The target is an isochorismatase-like domain-containing protein from Bacillales, and the sequence used here may be just one domain of it.

Target sequence: MQRKTALLVIDVQVGIVEGPEIGPVFQKEDVLQTIKKLISTARSQSIPVVYVQDLDVAAQDSAEFQIHPEIAPLSDELVIRKKATDAFQLTELHKELQAREINHLAVVGCKTEYCVDTTCRRATTLGYDVTLVADAHSTTGNDVLSAERIIAHHNALLHGLDNVSGFVMVRHSGENVFEPTHDQYR

The site spans a helical stretch, the loop after it, the C-terminal region and a patch near the N-terminus. The binder is an antibody Fv, with VH and VL each numbered sequentially. Binder residues carry a chain label, and unlabelled residues are the target's.

Starting design: VH: EVKLEESGAELVRPGASVTLSCAASGYEYGIVYFHWVKQPPVGGLEWIGTLDFHKGLTAYNQNFKGRATLTADKSSSTAYMELRSLTSEDSAVYYCTRRVIPIGFSPEELERYYWGQGTSVTVSS VL: DIQMTQSPSSLSASLGGKVTITCQSSQDISGSVGWYQHKPGKGPRLLIHYATTRQPDIPSRFSGSGSGRDYSFSISNLEPEDTATYYCLQDQSDPWTFGAGTKLELK

Predicted complex (target, then binder):
Amino acid sequence: MQRKTALLVIDVQVGIVEGPEIGPVFQKEDVLQTIKKLISTARSQSIPVVYVQDLDVAAQDSAEFQIHPEIAPLSDELVIRKKATDAFQLTELHKELQAREINHLAVVGCKTEYCVDTTCRRATTLGYDVTLVADAHSTTGNDVLSAERIIAHHNALLHGLDNVSGFVMVRHSGENVFEPTHDQYR
Amino acid sequence: EVKLEESGAELVRPGASVTLSCAASGYEYGIVYFHWVKQPPVGGLEWIGTLDFHKGLTAYNQNFKGRATLTADKSSSTAYMELRSLTSEDSAVYYCTRRVIPIGFSPEELERYYWGQGTSVTVSS
Amino acid sequence: DIQMTQSPSSLSASLGGKVTITCQSSQDISGSVGWYQHKPGKGPRLLIHYATTRQPDIPSRFSGSGSGRDYSFSISNLEPEDTATYYCLQDQSDPWTFGAGTKLELK
Repeated sequence: MQRKTALLVIDVQVGIVEGPEIGPVFQKEDVLQTIKKLISTARSQSIPVVYVQDLDVAAQDSAEFQIHPEIAPLSDELVIRKKATDAFQLTELHKELQAREINHLAVVGCKTEYCVDTTCRRATTLGYDVTLVADAHSTTGNDVLSAERIIAHHNALLHGLDNVSGFVMVRHSGENVFEPTHDQYR
Repeated sequence: EVKLEESGAELVRPGASVTLSCAASGYEYGIVYFHWVKQPPVGGLEWIGTLDFHKGLTAYNQNFKGRATLTADKSSSTAYMELRSLTSEDSAVYYCTRRVIPIGFSPEELERYYWGQGTSVTVSS
Repeated sequence: DIQMTQSPSSLSASLGGKVTITCQSSQDISGSVGWYQHKPGKGPRLLIHYATTRQPDIPSRFSGSGSGRDYSFSISNLEPEDTATYYCLQDQSDPWTFGAGTKLELK
């Protein structure tokens, strides 16, 4: 079966990216620019760009809740709002992706060890192959690990994570991440 | 500087197997792939397969599937290719390459490719 | 499989001159092309990555360009050590596929 890709942009919201309460994320300018370039490339190739917004970030009428203005969705691009860490949980995301015959996700966004991690793992249990873009997700640090160490750890850990019906491959934004490589390793 | 050292020349009979090695002398943290490439005496270069060094994932060119096996020894940073059921058409120089995909943030982050010097395999009766 | 059609098959050029080698892929490869120099007795050496990006320590007289299906590689101000065979390689899709090569000789 031919693979059909969507770019999934997870929680790239002003409050997470810029802070001060949740963010700022590590290397926010670099990660935003990488995500912006990936979105531009996806649009030029007619690859659907699907955004996720977390309702727990801030009040919906606040500036902090907004998807970051540098990567704002087009009027015809899908925006999914969630409360759970898992972008699929209690949302229309799976249904909307299936309606578009999507079976491969290129994943970018925030935060690496929360919504990005959880959503990547859940996608593979739902039958999606996942390409996590190594330089297009970020987070903040904690008392145990710096943000930089968390990002590197997750790239190493999630690469090859296999749930039988799908698995994660971690690739760099310099590659054509919208052309899946998963079937080569099956 | 990372160097790849490939095993020495092989002279083998038809029907035999050969195992070639490719040892890395330096380490870079990252997602590490080893690729194997055939250069026949006449004709162009041909990709044999790819090994994900740490995770053990393998991909093979259809022309070699079932005859080639790629493996890794993490303790010695060495990749291996076993090629079975050799014929005279397998006489070639075989290259390994090591590709490192960065896993952290770096402003000059590029994938890195390192090539071995090649191993000559001659299949004769 | 993605076919890479490389031309010319050989070139003869003068010191200080410029040469251009082309590769055309059988389908859009979105810049996933590398250019390699190969000298006898040595492994191939990557010069240009992702169509246009020179590797560290590669002189600026080596350059790459192109997009979609059409890619070019140029060497300006030719020097004697540039005598080699040059290959393009697509690595967007498995199997990796190489151009047939271009043998460059300096007069």

Initially, CDR-H1 and CDR-H2 gather around His159 and Tyr185. CDR-H3 reaches Asn155, the patch around Phe26, and Glu175, while VL touches Gly174 to Asn176 and Gln184. All structures and binding effects described here come from prediction, not from laboratory measurement.

Each variant is compared with the parent, the best design so far.

## Variant 1: VH K55R, VH I103L, VL G31T

Predicted binding is weaker with these three mutations. VH Lys55 hydrogen-bonds to the backbone of Ala156, Leu157 and His159, whereas arginine loses the Ala156 bond and leans on Gly160. VH Leu103 keeps isoleucine's contacts with Ala152 and Asn155 and adds Ala156. VL Thr31, like the glycine before it, makes no lasting contact. The missing hydrogen bond is a plausible cost, but this variant cannot separate the mutations.

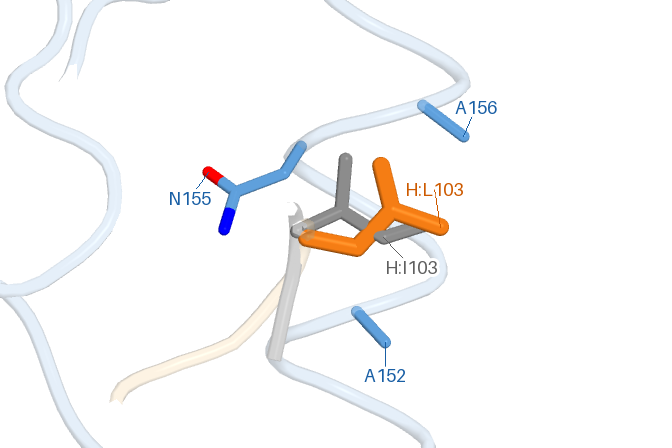
VH I103L beside Ala152, Asn155 and Ala156, with the old side chain gray, the new one orange and target residues blue. The close-ups each come from a single predicted structure, whose polar contacts are dashed; the discussion ignores those that don't recur across predictions.

## Variant 2: VH L57F, VH F105I, VL S32L

This variant is predicted to bind much more weakly. VH Phe105 lies against Phe26, Gln27, Val31, Asp135 and Ile151, and the smaller isoleucine no longer reaches Asp135. VH Phe57 adds Gly160 to its Tyr185 contact. VL Leu32 presses on Glu175 and Asn176, while VL Tyr50 loses Glu175. Either an underfilled patch or a greasy side chain against polar residues could be responsible.

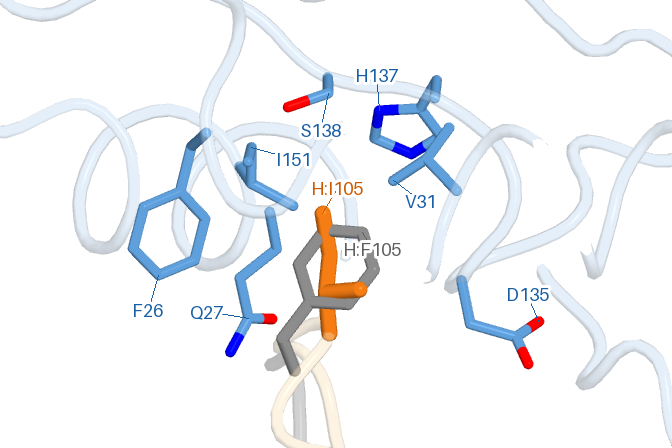
VH F105I among Phe26, Gln27, Val31, Asp135 and Ile151.

## Variant 3: VH K55R

Alone, K55R makes predicted binding much weaker. Arginine again gives up the Ala156 hydrogen bond and gains contact with Gly160. The charge is unchanged, so shape probably matters: lysine's compact ammonium group can sit among several backbone carbonyls, an arrangement that a flat guanidinium group may fit poorly.

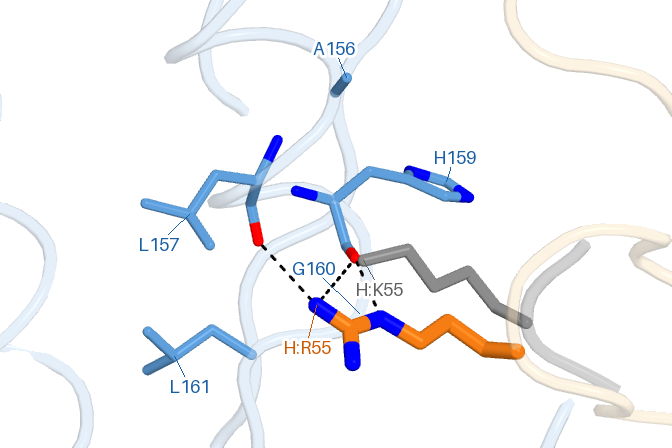
VH K55R near Ala156, Leu157, His159 and Gly160.

## Variant 4: VH F105Y, VL Y50I, VL S93I

The combination is predicted to bind more weakly. VH Tyr105 keeps the ring's packing and adds hydrogen bonds to the backbone of Asp135 and His137. However, VL Ile50 only grazes Gly174, where tyrosine rested on Gly174 and Glu175, and VH Arg99 loses its salt bridge to Glu175. VL Ile93 gives up serine's faint touch on Gln184. The losses around Glu175 may outweigh the new bonds.

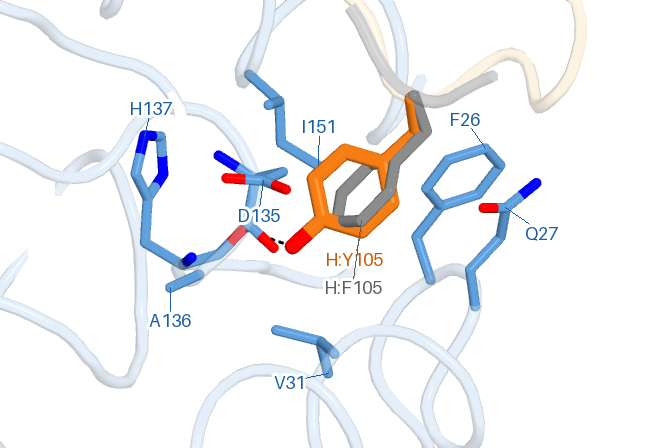
VH F105Y with Phe26, Val31, Asp135, His137 and Ile151.

## Variant 5: VH T58I, VH I103L, VL G31T

Predicted binding is stronger, and all three mutations enter the parent. VH Leu103 again adds Ala156, suggesting that its branch, farther from the backbone than isoleucine's, suits the helix face. VH residue 58 only brushes Gln184 and Tyr185 before and after, and VL Thr31 has no persistent contact. Leucine offers the visible explanation but is not tested alone. Consistent with a benefit, variant 1, which adds I103L and G31T to K55R, suffers less than variant 3.

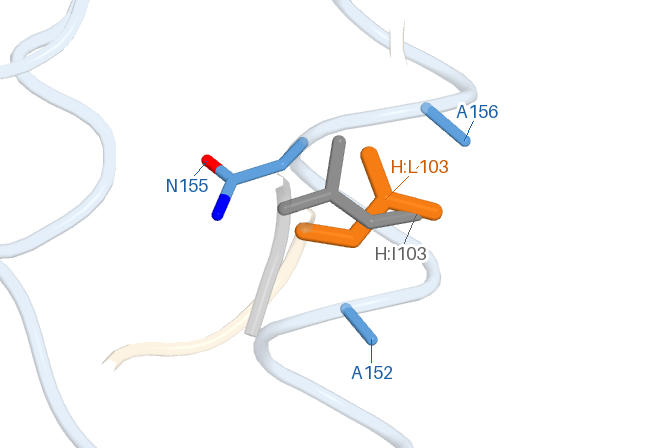
VH I103L against Ala152, Asn155 and Ala156.

## Variant 6: VH Y33F, VH K55I, VL Q92R

Here predicted binding is much weaker, and the complex is too uncertain for its contacts to be read. In the parent, VH Tyr33 rests on Tyr185 and VL Gln92 skims Asn176. Isoleucine cannot supply the three side-chain hydrogen bonds of VH Lys55, making K55I a reasonable suspect, though the other mutations may contribute.

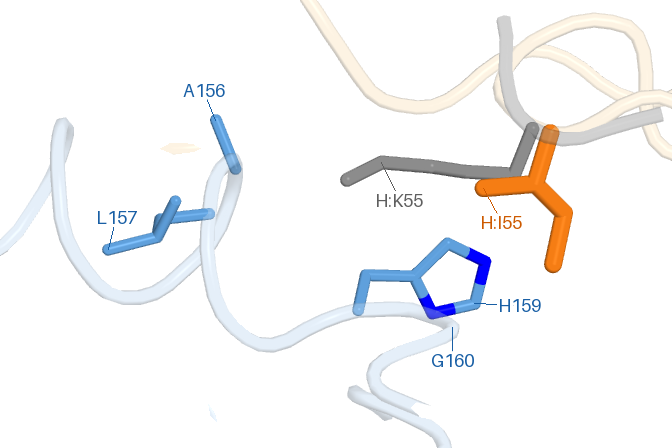
VH K55I near Ala156, Leu157, His159 and Gly160.

## Variant 7: VH Y29F, VH I58F, VL S93R

These mutations weaken predicted binding. VH residue 29 stays out of regular contact, and VH Phe58 touches Gln184 and Tyr185 as lightly as isoleucine does. VL Arg93 trades serine's slight Gln184 contact for a salt bridge with Glu179. The contacts do not explain the decline, but they show that a new salt bridge need not improve a design.

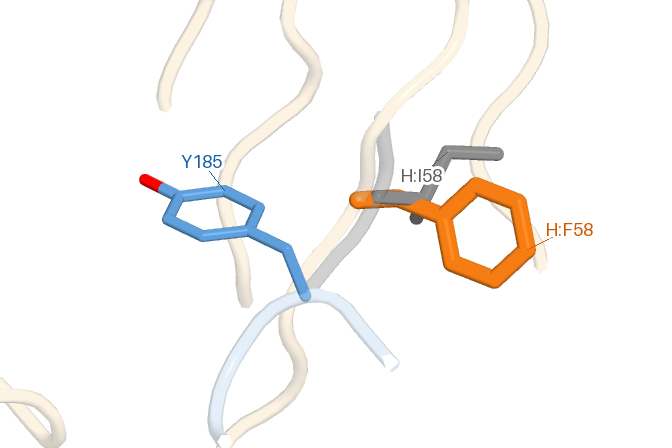
VH I58F near Tyr185.

## Variant 8: VH T50F, VH R99L, VH I101L

The Fv is predicted to bind much more weakly, with no reliable placement on the target. R99L removes the charge that pairs with Glu175. In the parent, VH Thr50 just reaches Tyr185, and VH Ile101 just reaches His172 and Glu175. Losing the salt bridge could hurt, as could crowding from a ring at VH position 50.

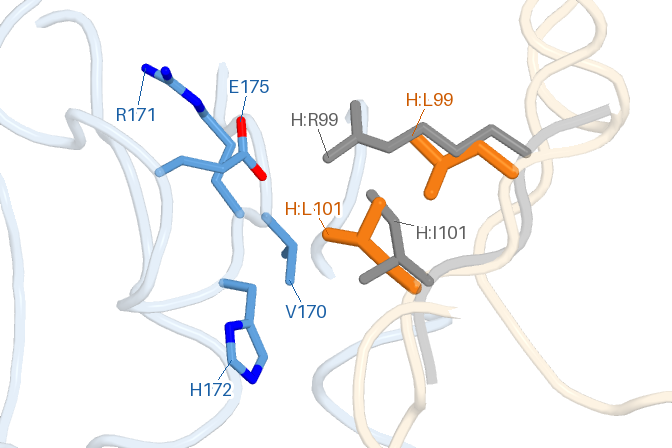
VH I101L and R99L with Val170, Arg171, His172 and Glu175.

## Variant 9: VL P95L

This single mutation strengthens predicted binding and is carried forward. VL Pro95 has no regular contact, whereas leucine packs against Gln184. Its CDR-L3 neighbours also engage: VL Gln92 meets Glu179 and VL Ser93 hydrogen-bonds to the Pro180 backbone, although VL Asp94 now lies near the like-charged Glu175. Leucine probably helps both by adding nonpolar surface and by freeing the loop from proline's constraint.

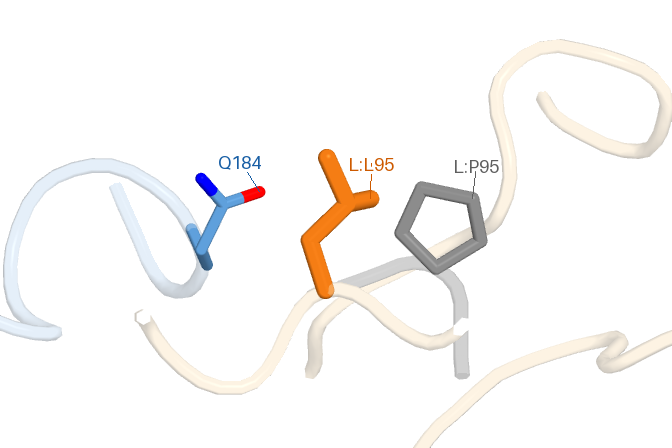
VL P95L beside Gln184.

## Variant 10: VH S106I

With S106I, predicted binding is weaker. Neither serine nor isoleucine holds a contact with the target at this CDR-H3 position. Elsewhere, VH Leu110 gains His172, but VH Lys55 loses its Ala156 hydrogen bond. The effect therefore seems indirect, perhaps a shift in how the Fv sits.

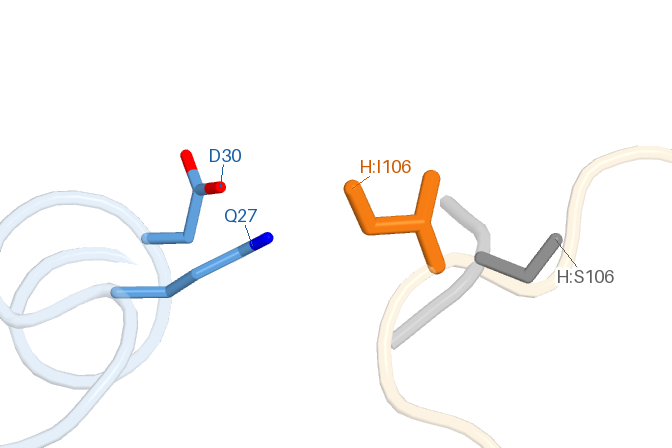
VH S106I with Gln27 and Asp30.

## Variant 11: VH I58Y

The tyrosine variant is predicted to bind more weakly. Like isoleucine, the ring only skirts Gln184 and Tyr185. Meanwhile, VL Ser93 loses its Pro180 hydrogen bond and VL Asp94 loses contact with Tyr185. As in variant 7, an aromatic here adds no packing, and its bulk may disturb neighbouring CDR-L3.

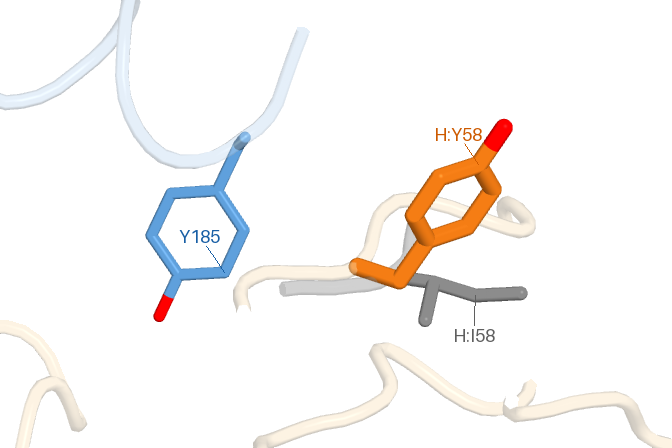
VH I58Y near Tyr185.

## Variant 12: VL S93T

Predicted binding weakens with this small change. VL Ser93 hydrogen-bonds to Glu179 and the Pro180 backbone, whereas threonine packs against Thr181 and Gln184 and bonds to the latter. Despite some new contacts nearby, VH Tyr33 loses Tyr185 and VL Tyr50 loses Glu175. The extra methyl group may force a less favourable loop position.

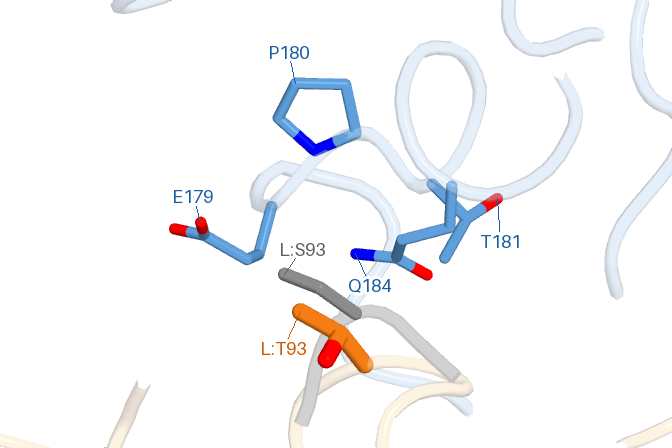
VL S93T among Glu179, Pro180, Thr181 and Gln184.

## Variant 13: VH S106I, VL T52S, VL D94G

This variant is predicted to bind more tightly and becomes the parent, with all three mutations kept. VH residue 106 and VL residue 52 make no sustained contact before or after. Glycine at VL position 94 gives up aspartate's packing on Thr181 and hydrogen bond to Tyr185, but removes a negative charge near Glu175.

The pose shifts. VH Glu111 also leaves the vicinity of Glu175, VL Asp28 bonds through its backbone to Asn176, and VL Ser30 bonds to the Gly174 backbone. VH Tyr33 loses Tyr185, and VL Tyr50 loses Glu175. Since S106I alone is unfavourable, reduced repulsion and added flexibility from D94G are an attractive explanation, though that mutation is not isolated.

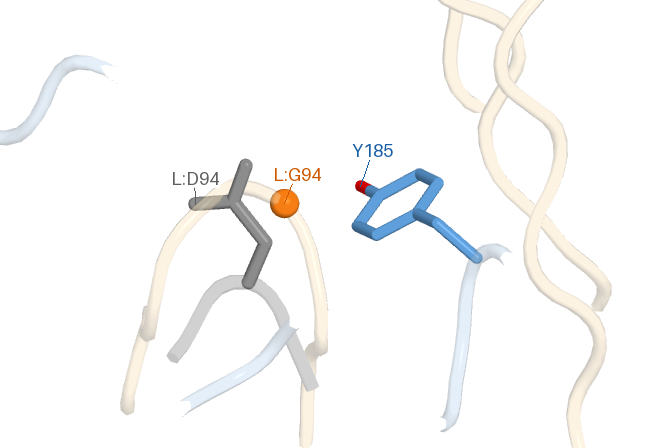
VL D94G near Tyr185, with the old binder laid onto the new pose.

## Variant 14: VL L95F

Phenylalanine makes predicted binding weaker. VL Leu95 now nestles against Thr181, Gln184 and Tyr185, but the ring retains only Gln184. VL Thr31 and VL Ser32 lose hydrogen bonds to the Gly174 backbone, and VL Tyr50 loses its packing on His172. The rigid ring seems to fit poorly and displace the neighbouring loops.

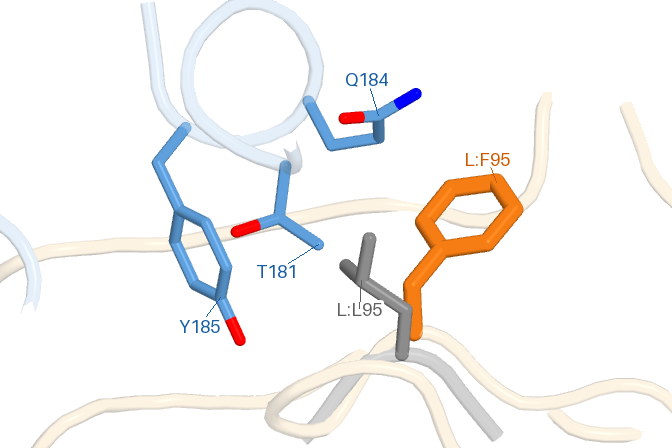
VL L95F with Thr181, Gln184 and Tyr185.

## Variant 15: VL S93G

Predicted binding is essentially unchanged, so the parent stays. In this pose, VL Ser93 hydrogen-bonds to Arg171 and Glu175 and packs against Arg171 and Thr181. Glycine drops these contacts but keeps the main-chain bonds to Glu175 and Tyr185, suggesting that the backbone does much of the work.

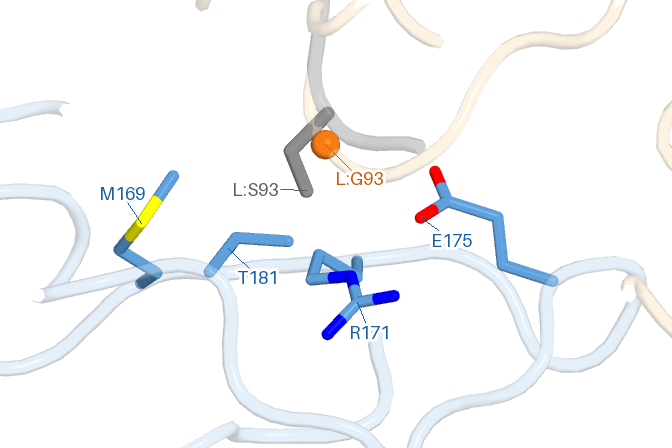
VL S93G among Met169, Arg171, Glu175 and Thr181.

## Variant 16: VH K55W, VH L103W, VH G104K

Together these are predicted to bind more weakly. VH Trp55 keeps only the His159 bond of lysine's three. VH Trp103 adds packing on His159 but loses the backbone bond to Asn155. VH Lys104 grazes Glu148 and Ala152, where glycine lay lightly against Ala134, Asp135, Ile151 and Asn155. VH Phe105 also loses Phe26, and VH Leu57 loses Phe167. The added bulk probably pushes the loops out of place.

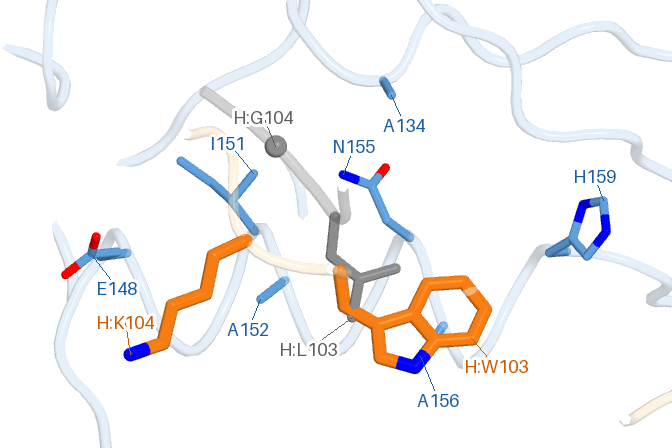
VH L103W and G104K with Glu148, Ile151, Ala152, Asn155, Ala156 and His159.

## What the target wants

The best design is variant 13, carrying VH T58I, I103L and S106I with VL G31T, T52S, D94G and P95L. Its interface is confidently modelled, and it is predicted to bind much more tightly than the starting design.

Final design: VH: EVKLEESGAELVRPGASVTLSCAASGYEYGIVYFHWVKQPPVGGLEWIGTLDFHKGLIAYNQNFKGRATLTADKSSSTAYMELRSLTSEDSAVYYCTRRVIPLGFIPEELERYYWGQGTSVTVSS VL: DIQMTQSPSSLSASLGGKVTITCQSSQDISTSVGWYQHKPGKGPRLLIHYASTRQPDIPSRFSGSGSGRDYSFSISNLEPEDTATYYCLQDQSGLWTFGAGTKLELK

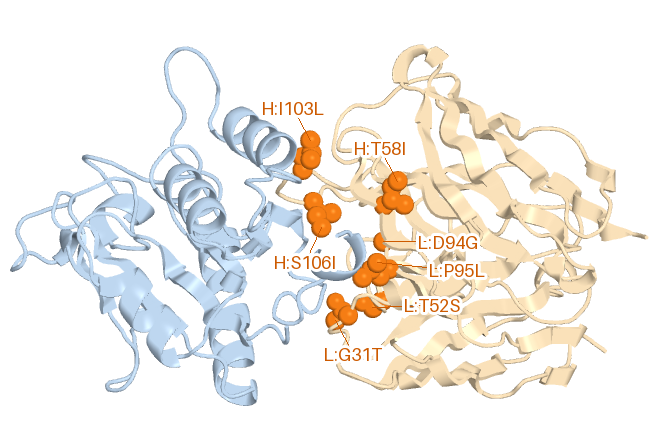
The final complex, with the target pale blue, the binder pale orange and side chains that differ from the start as orange spheres.

On VH, the predictions favor lysine at position 55 to meet the backbone of Ala156, Leu157 and His159, with VH Asp52 also bonding to His159. They favor leucine at VH 103 against the helix and an aromatic ring at VH 105 on the Phe26 patch, although both positions change only alongside others.

On VL, they favor leucine at position 95 against Thr181, Gln184 and Tyr185, serine or glycine at 93, and probably glycine at 94. Small polar residues at VL 30 to 32 hydrogen-bond to the Gly174 backbone, with VL Tyr50 alongside on His172.

The predictions argue against replacing VH Lys55, putting rings at VH 58 or VL 95, enlarging VL 93 and, more tentatively, crowding Glu175 with acidic side chains. Overall, they favor side chains that fit closely while preserving hydrogen bonds to the target's backbone.